# Antibody Fv substitutions against an Acetobacter RNase A-like protein

The target was an RNase A-like domain-containing protein from Acetobacter, possibly a single domain of it.

Target sequence: MEAGKEIDLEPLNHLGAGGYVLSNHVALTDERIAYRFTVEKRPAVSCFASAKEAEDVIGRVLHENGHKIDHWLKTARKGAKLEVEGRVSEEGAFIVRATDRERRRARSIQIVIVNEVLNGLVYYIHTFRLY

Starting Fv: VH: EVQLVQSGAEVKKPGESLKISCKGSGYNFTDHWIGWVRQMPGKGLEWMGFIYPKGGNTNYAPSFQGQVTISADKSISTAYLQWSSLKASDTAMYYCARGLDDGYYLNYGSWGQGTLVTVSS VL: DIQMTQSPSSLSASVGDRVTITCRASQSVDLELAWYQQKPGKAPKLLIYAFSTLQSGVPSRFSGSGSGTDFTLTISSLQPEDFATYYCQQNNYFPLTFGQGTKVEIK

Structure prediction before any mutation:
């Protein structure tokens, strides 16, 4: 039995990081992406096609890093950050570059989490990068 | 293996023109941004700008906009940095660099050996 | 433009010392921070990108941490070949910008 080893994977879609993550990376319109290039001057943007895709990918990668995260939660100070990473194969996870605006499928994700309670969870997702 | 080979050192006088080169090999030249970085004697690194050879797209740091021209010749896998009228303050080492295949192509994993440009009367 | 400020500007250390170098951005650069090493007369060498990812071939004594505006390069046990100048660079926004550099010297 895996009691006590699971990390709740729902926080991405409802927590403070979700609003930050969603507005910058999830289901962006072409207009929003163009704004990120022309006004925000970004060279590239990490994108998920939908919130469902983002939740599935991030949830899986957090689960795969569960032992690392559990150890970190016990030893790190409040507000500390942890980087975890994993593989990505989903078509809805992609990178767009300023120069050609073409979607390139991602192969990996790097996720930064923060050791602070948010919306009833013991940590939250600060940001991520696809590559 | 990715390699960037730059043209040789230059000694010039103020007012002269100059075009230095950076030849790429070991990868598909047109698919990667080539950046240029200046290092004045005893100083740090300064990003000057880049070119995306496929479309010819350029981006310049504001202090270099209008001061230099970045270009490329895809047929010979070569990027260029060019001045129409050199100043003594252009004396520096100039590096070209190519980004990693990390999705963003802006982390410079491969560098040319540098081209020393000396501008003096 | 994003200003990148390194601290300290220089330091003296002995072989075996733990060395930390900090880099502060004038606004958040998210995860898009790289560290370069440069030895006199040589081109820069990429050590770390995406704030914490170690470039292939770089010894594991190098590590990166931070996010947003505050980043740290750590050398856990300084070796003779590590005496060099170190630069951070952000690539989250055009124009790309370097820190002013940190020179690590023999004590």

The site spanned target strands bearing Ile95, Thr127 and Arg129, together with the loops around Pro43 and Thr99. All structures and outcomes here were computed, and none was measured.

Binder residues carry the prefix HC (heavy chain) or LC (light chain), and unprefixed residues belong to the target. Numbering runs sequentially along each chain, without an antibody scheme. Each mutant was made from the template, the best design at that point.

## HC G55N

HC Gly55, in CDR-H2, had no consistent contact with the target. The asparagine mutant outperformed the starting Fv in silico and became the template. HC Asn55 only grazed Thr99 and Asp100. A polar amide may suit the edge of this loop, although such light contact did not fully explain the gain.

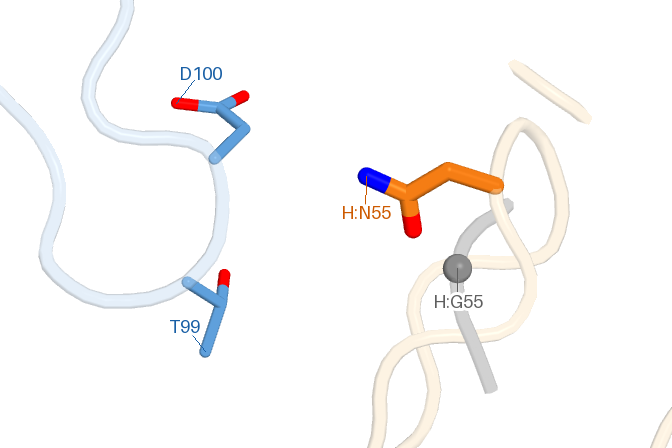
HC G55N beside Thr99 and Asp100, with the old residue in gray, the new one in orange and target residues in blue. Throughout, dashed lines are the polar contacts of just the one model drawn; the discussion ignores those that don't recur across predictions.

## LC F94I

LC Phe94, in CDR-L3, rested against Pro43 and shared a backbone-to-backbone hydrogen bond with Lys41. Isoleucine was predicted to weaken binding greatly and was dropped. The mutant could not be placed reliably on the target. Aromatic rings stack well against proline, and a branched aliphatic side chain may have been a poor replacement for that flat surface.

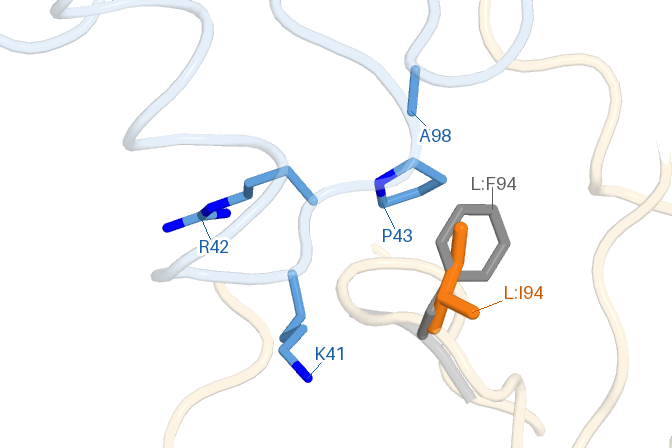
LC F94I with target Lys41, Arg42, Pro43 and Ala98.

## HC D102N

HC Asp102, in CDR-H3, had formed a salt bridge with Arg129 in the starting Fv, but in the template it merely brushed Tyr131. The asparagine mutant was a far poorer predicted binder, and the template stood. No dependable binding geometry emerged. Since asparagine is nearly the same size, the negative charge may have mattered near this arginine-rich surface, though the template's direct contacts did not account for the loss.

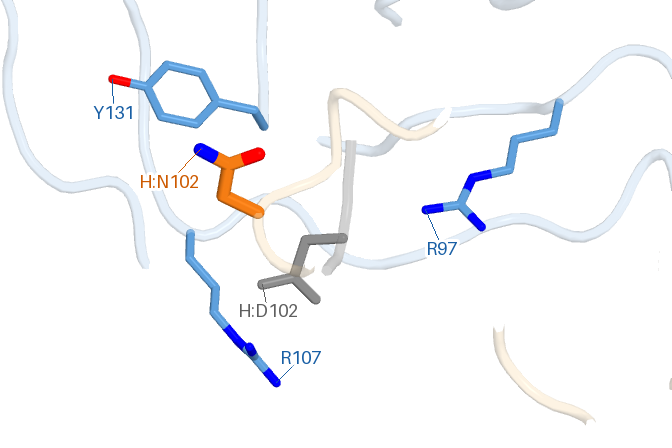
HC D102N with target Arg97, Arg107 and Tyr131.

## HC L106F

HC Leu106, also in CDR-H3, lay against Pro43. Phenylalanine here was predicted to destabilize the complex severely and was not kept. The mutant's position on the target was uncertain. One possibility was that the space beside Pro43 accommodated leucine but not a larger, rigid ring.

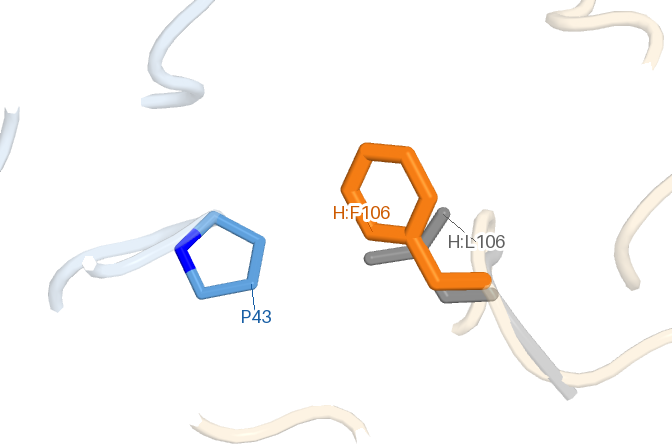
HC L106F next to target Pro43.

## LC F94E

This substitution put an acid in place of LC Phe94, which contacted Pro43 and the Lys41 backbone. The mutant underperformed by a wide margin in silico and was discarded. It gave no trustworthy pose, despite nearby Lys41 and Arg42 as possible charge partners. With both isoleucine and glutamate faring badly, the aromatic ring itself was probably what mattered.

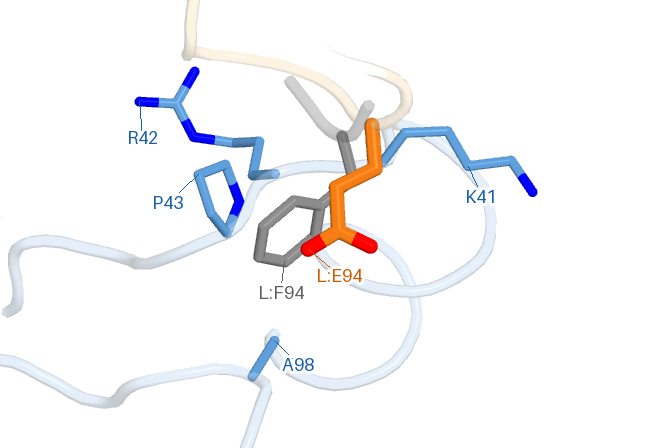
LC F94E with target Lys41, Arg42, Pro43 and Ala98.

## HC G103D

HC Gly103, in CDR-H3, made only glancing contact with Ile95 and Tyr131. Aspartate was predicted to strengthen binding, and the template became HC G55N+G103D. HC Asp103 had no steady partner in this model, but its neighbors shifted: HC Tyr104 gained packing against Arg97 and Arg104, while HC Tyr105 left Arg97 and met Ala44. Replacing a flexible glycine may have favored a different loop shape, and the added charge may have complemented the nearby arginines.

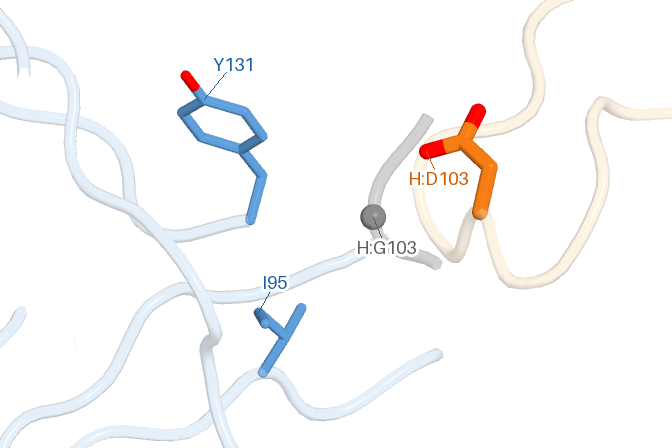
HC G103D with target Ile95 and Tyr131.

## HC Y52L

HC Tyr52, in CDR-H2, hydrogen-bonded to Arg97 and Asp100 and lay against Thr99 and Asp100. The leucine mutant was a poorer predicted binder, so tyrosine stayed. HC Leu52 touched all three residues but made no hydrogen bonds. Elsewhere, the HC Asp31 backbone gained a hydrogen bond to Arg97, HC Lys54 came close to that arginine's like charge, and LC Tyr93 lost its hold on Arg42. The missing hydroxyl and the charge repulsion plausibly both contributed.

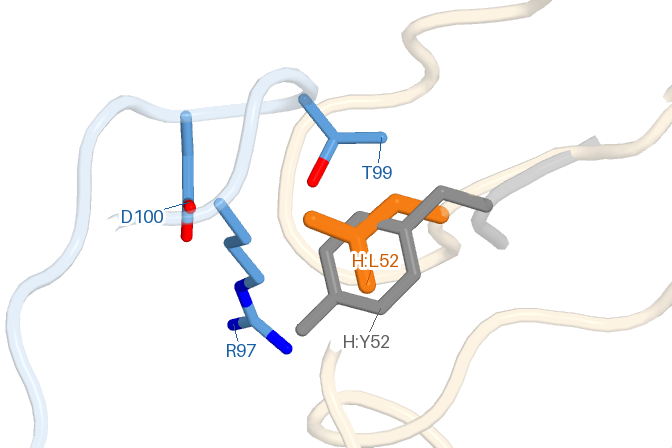
HC Y52L with target Arg97, Thr99 and Asp100.

## HC N107S

HC Asn107, in CDR-H3, scarcely reached Arg129. Serine gave a better predicted binder, making HC G55N+G103D+N107S the template. HC Ser107 had no persistent target contact. However, HC Trp33 gained packing against Pro43 and Arg97 and a hydrogen bond to Thr99, while Arg97 lost its hydrogen bond with HC Tyr52 and its packing with HC Tyr104. The benefit appeared indirect, perhaps because a smaller side chain let the heavy-chain loops settle differently.

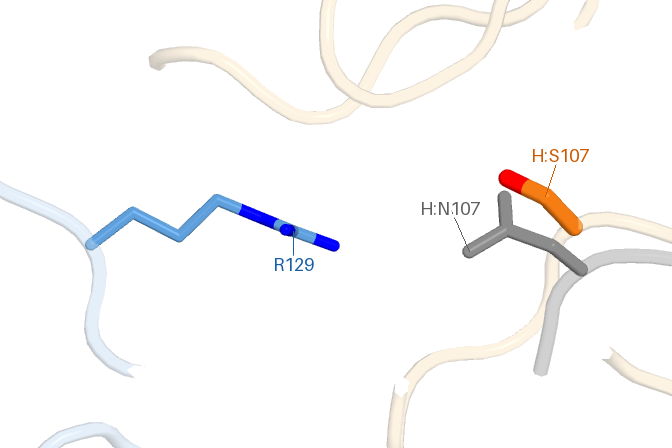
HC N107S with target Arg129.

## LC N91D

LC Asn91, in CDR-L3, had only marginal contact with Pro43. Aspartate was predicted to weaken binding sharply and was rejected. No reliable complex was obtained, and the old contact did not explain so large an effect. A charge in this position may have disturbed the antibody's own loop packing.

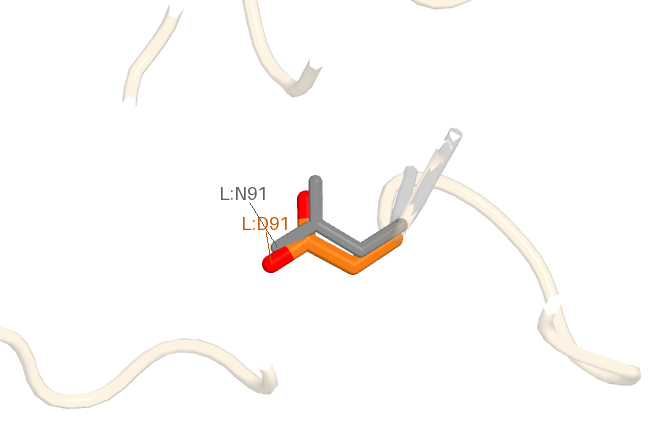
LC N91D, with no target residue near enough to be drawn.

## HC Y104A

HC Tyr104, in CDR-H3, packed against Ile95 and Arg104, and its backbone hydrogen-bonded to Arg97. In silico, the alanine mutant greatly underperformed the template, which was retained. HC Ala104 still touched Ile95 and Arg97 but no longer reached Arg104. HC Tyr52 switched from Arg104 to Arg97, and LC Asp30 lost its hydrogen bond to Thr127. A methyl group probably could not fill the space left by the ring.

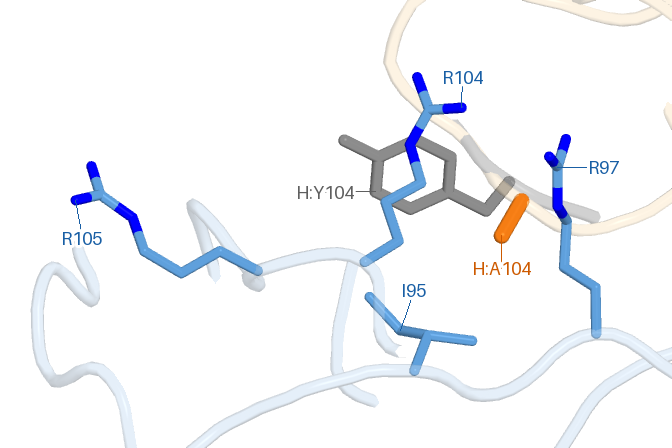
HC Y104A with target Ile95, Arg97, Arg104 and Arg105.

## HC D103N

In the current template, HC Asp103 formed a salt bridge with Arg129. Its neutral counterpart, asparagine, was predicted to destabilize the complex greatly, so aspartate remained. HC Asn103 lay against Ile95 instead. HC Tyr104 moved from Ile95 to Tyr131, HC Tyr105 gained contact with Pro43 as HC Trp33 lost it, and HC Tyr52 lost its hydrogen bond to Asp100. Such broad rearrangement suggested that the salt bridge had come to hold CDR-H3 in register.

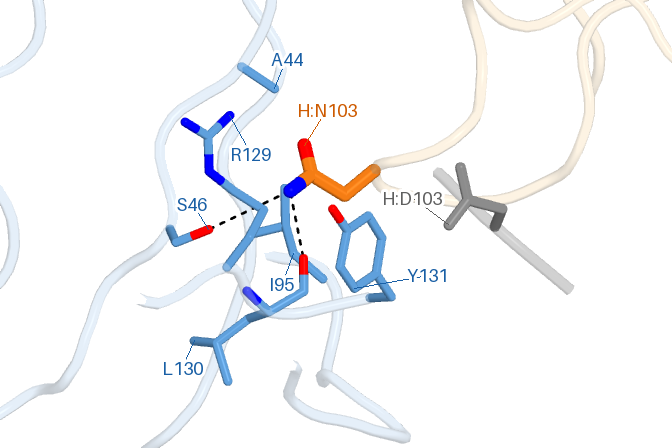
HC D103N, with the template laid onto the mutant's pose, among target residues including Ile95, Arg129 and Tyr131.

## LC A50D

LC Ala50, in CDR-L2, sat against Arg129. The aspartate mutant was a much poorer predicted binder and was set aside. Its binding mode could not be assigned with confidence. Arg129 already paired with LC Glu32 and HC Asp103, so another carboxylate may have crowded the space and repelled those acids.

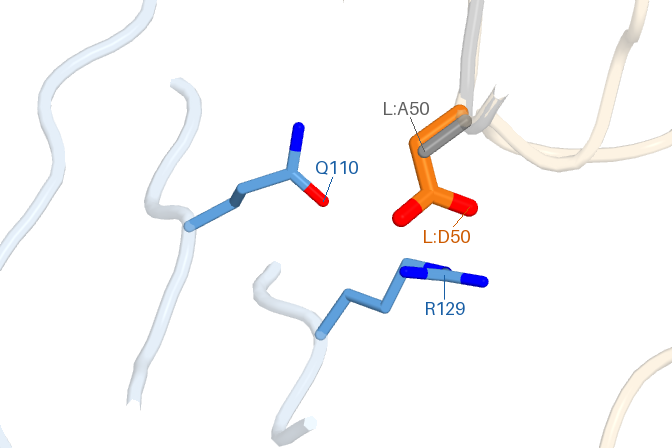
LC A50D, with the mutant laid onto the template's pose, beside target Gln110 and Arg129.

## HC Y52P

HC Tyr52 now hydrogen-bonded to Asp100 and Arg104 while resting on Thr99 and Asp100. With proline there, predicted binding weakened drastically, and the template was unchanged. No credible pose was found. Like leucine, proline lacked the aromatic ring and hydroxyl, but it also constrained the backbone, which may have distorted CDR-H2.

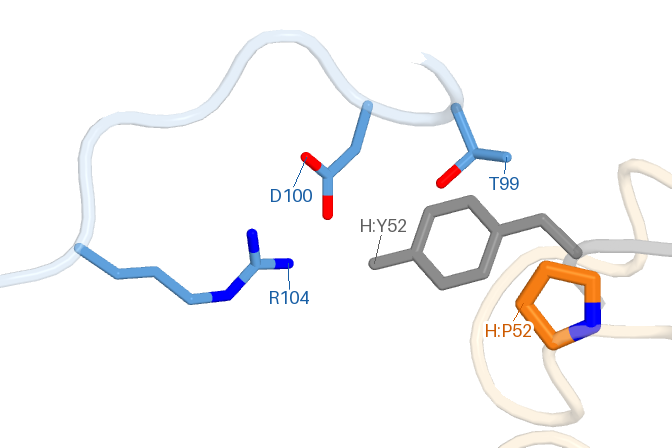
HC Y52P with target Thr99, Asp100 and Arg104.

## HC W33L

HC Trp33, in CDR-H1, packed against Pro43, Arg97 and Thr99 and hydrogen-bonded to Thr99. Leucine underperformed heavily in silico and was not carried forward. HC Leu33 only skimmed Thr99. HC Tyr105 lost contact with Ile95, and LC Asp30 traded its Thr127 hydrogen bond for a salt bridge with Arg42. The broad indole had probably bridged the two target loops in a way that leucine could not.

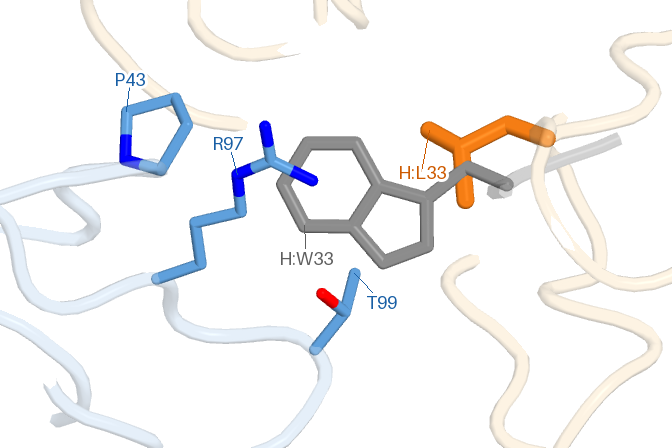
HC W33L with target Pro43, Arg97 and Thr99.

## LC N92D

LC Asn92, in CDR-L3, hydrogen-bonded to Arg42. Aspartate left predicted binding about the same, and the template was kept. LC Asp92 formed a salt bridge with Arg42, but HC Trp33 lost its packing against Pro43 and Thr99 and its hydrogen bond to Thr99. The local gain may have been offset by those losses.

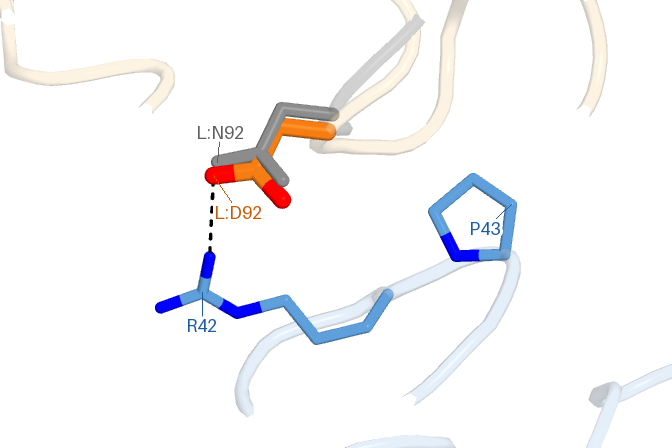
LC N92D with target Arg42 and Pro43.

## LC S52K

LC Ser52, in CDR-L2, hydrogen-bonded to Glu83. The lysine mutant performed on a par with the template in silico and was not adopted. LC Lys52 lay along Glu83 and formed a salt bridge with it. The costs of desolvating and ordering a long, charged side chain may have cancelled the attraction.

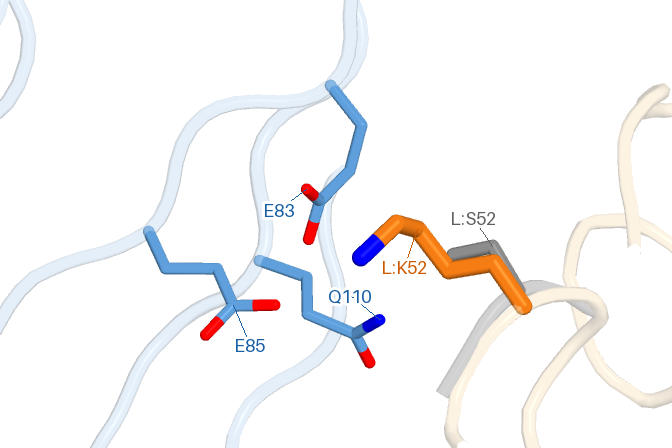
LC S52K with target Glu83, Glu85 and Gln110.

## HC N57H

HC Asn57, in CDR-H2, hydrogen-bonded to the Thr99 backbone. Histidine gave a comparable predicted binder, so asparagine stayed. HC His57 packed against Thr99 instead, apparently exchanging a hydrogen bond for contact of similar worth.

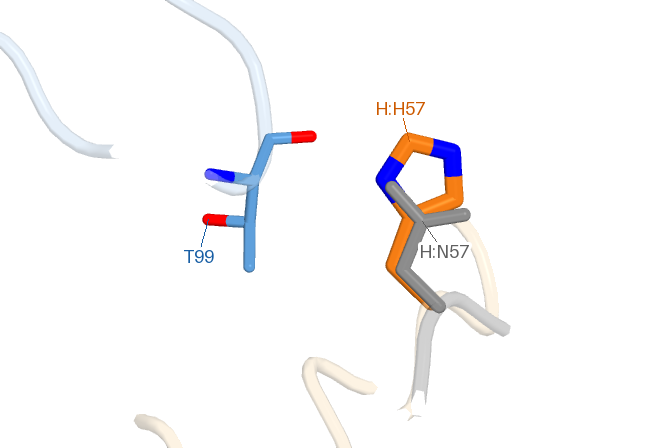
HC N57H beside target Thr99.

## HC G55N+G103D+N107S

The best design overall was HC G55N+G103D+N107S, with the light chain unchanged. It was a far better predicted binder than the starting Fv, and its interface was modelled with moderate confidence.

Final Fv: VH: EVQLVQSGAEVKKPGESLKISCKGSGYNFTDHWIGWVRQMPGKGLEWMGFIYPKNGNTNYAPSFQGQVTISADKSISTAYLQWSSLKASDTAMYYCARGLDDDYYLSYGSWGQGTLVTVSS VL: DIQMTQSPSSLSASVGDRVTITCRASQSVDLELAWYQQKPGKAPKLLIYAFSTLQSGVPSRFSGSGSGTDFTLTISSLQPEDFATYYCQQNNYFPLTFGQGTKVEIK

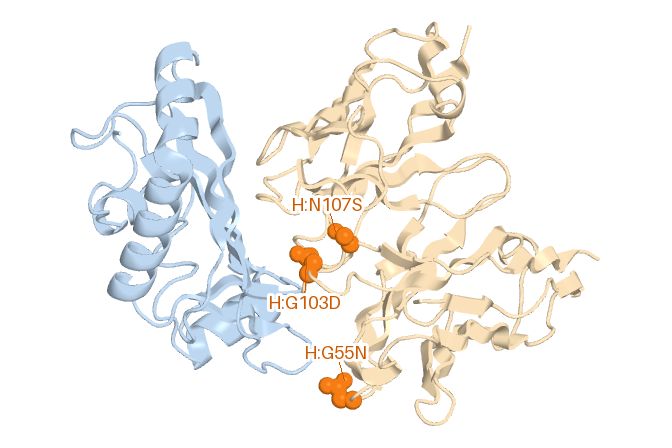
The whole final complex, with the target in pale blue, the binder in pale orange and the HC G55N+G103D+N107S side chains as orange spheres.

## What the predictions favored at this site

The predictions favored aromatic side chains over the two target loops and the adjoining strand: HC Trp33 across Pro43, Arg97 and Thr99, HC Tyr52 at Thr99 and Asp100, HC Tyr104 on Ile95 and Arg104, and LC Phe94 along Lys41 to Pro43. Every nonaromatic replacement tried at these positions weakened predicted binding. More bulk was not always useful, as HC Leu106 was strongly preferred to phenylalanine beside Pro43.

Around Arg129, the favored arrangement combined the acids HC Asp103 and LC Glu32 with a small LC Ala50 and packing from HC Tyr105, although LC Glu32 and HC Tyr105 were never varied. Small polar residues suited the supporting positions. HC Asn55 hydrogen-bonded to the Thr99 backbone in the final model, while HC Ser107 seemed to help indirectly.

The predictions argued against neutralizing HC Asp102 or HC Asp103, placing proline at HC position 52, or adding aspartate at LC positions 50 or 91. New salt bridges to Arg42 and Glu83 were tolerated without net benefit. Overall, they favored a binder that kept its aromatic contacts and carried negative charge at specific CDR-H3 positions, since an opposite charge nearby on the target was not enough to make a substitution useful.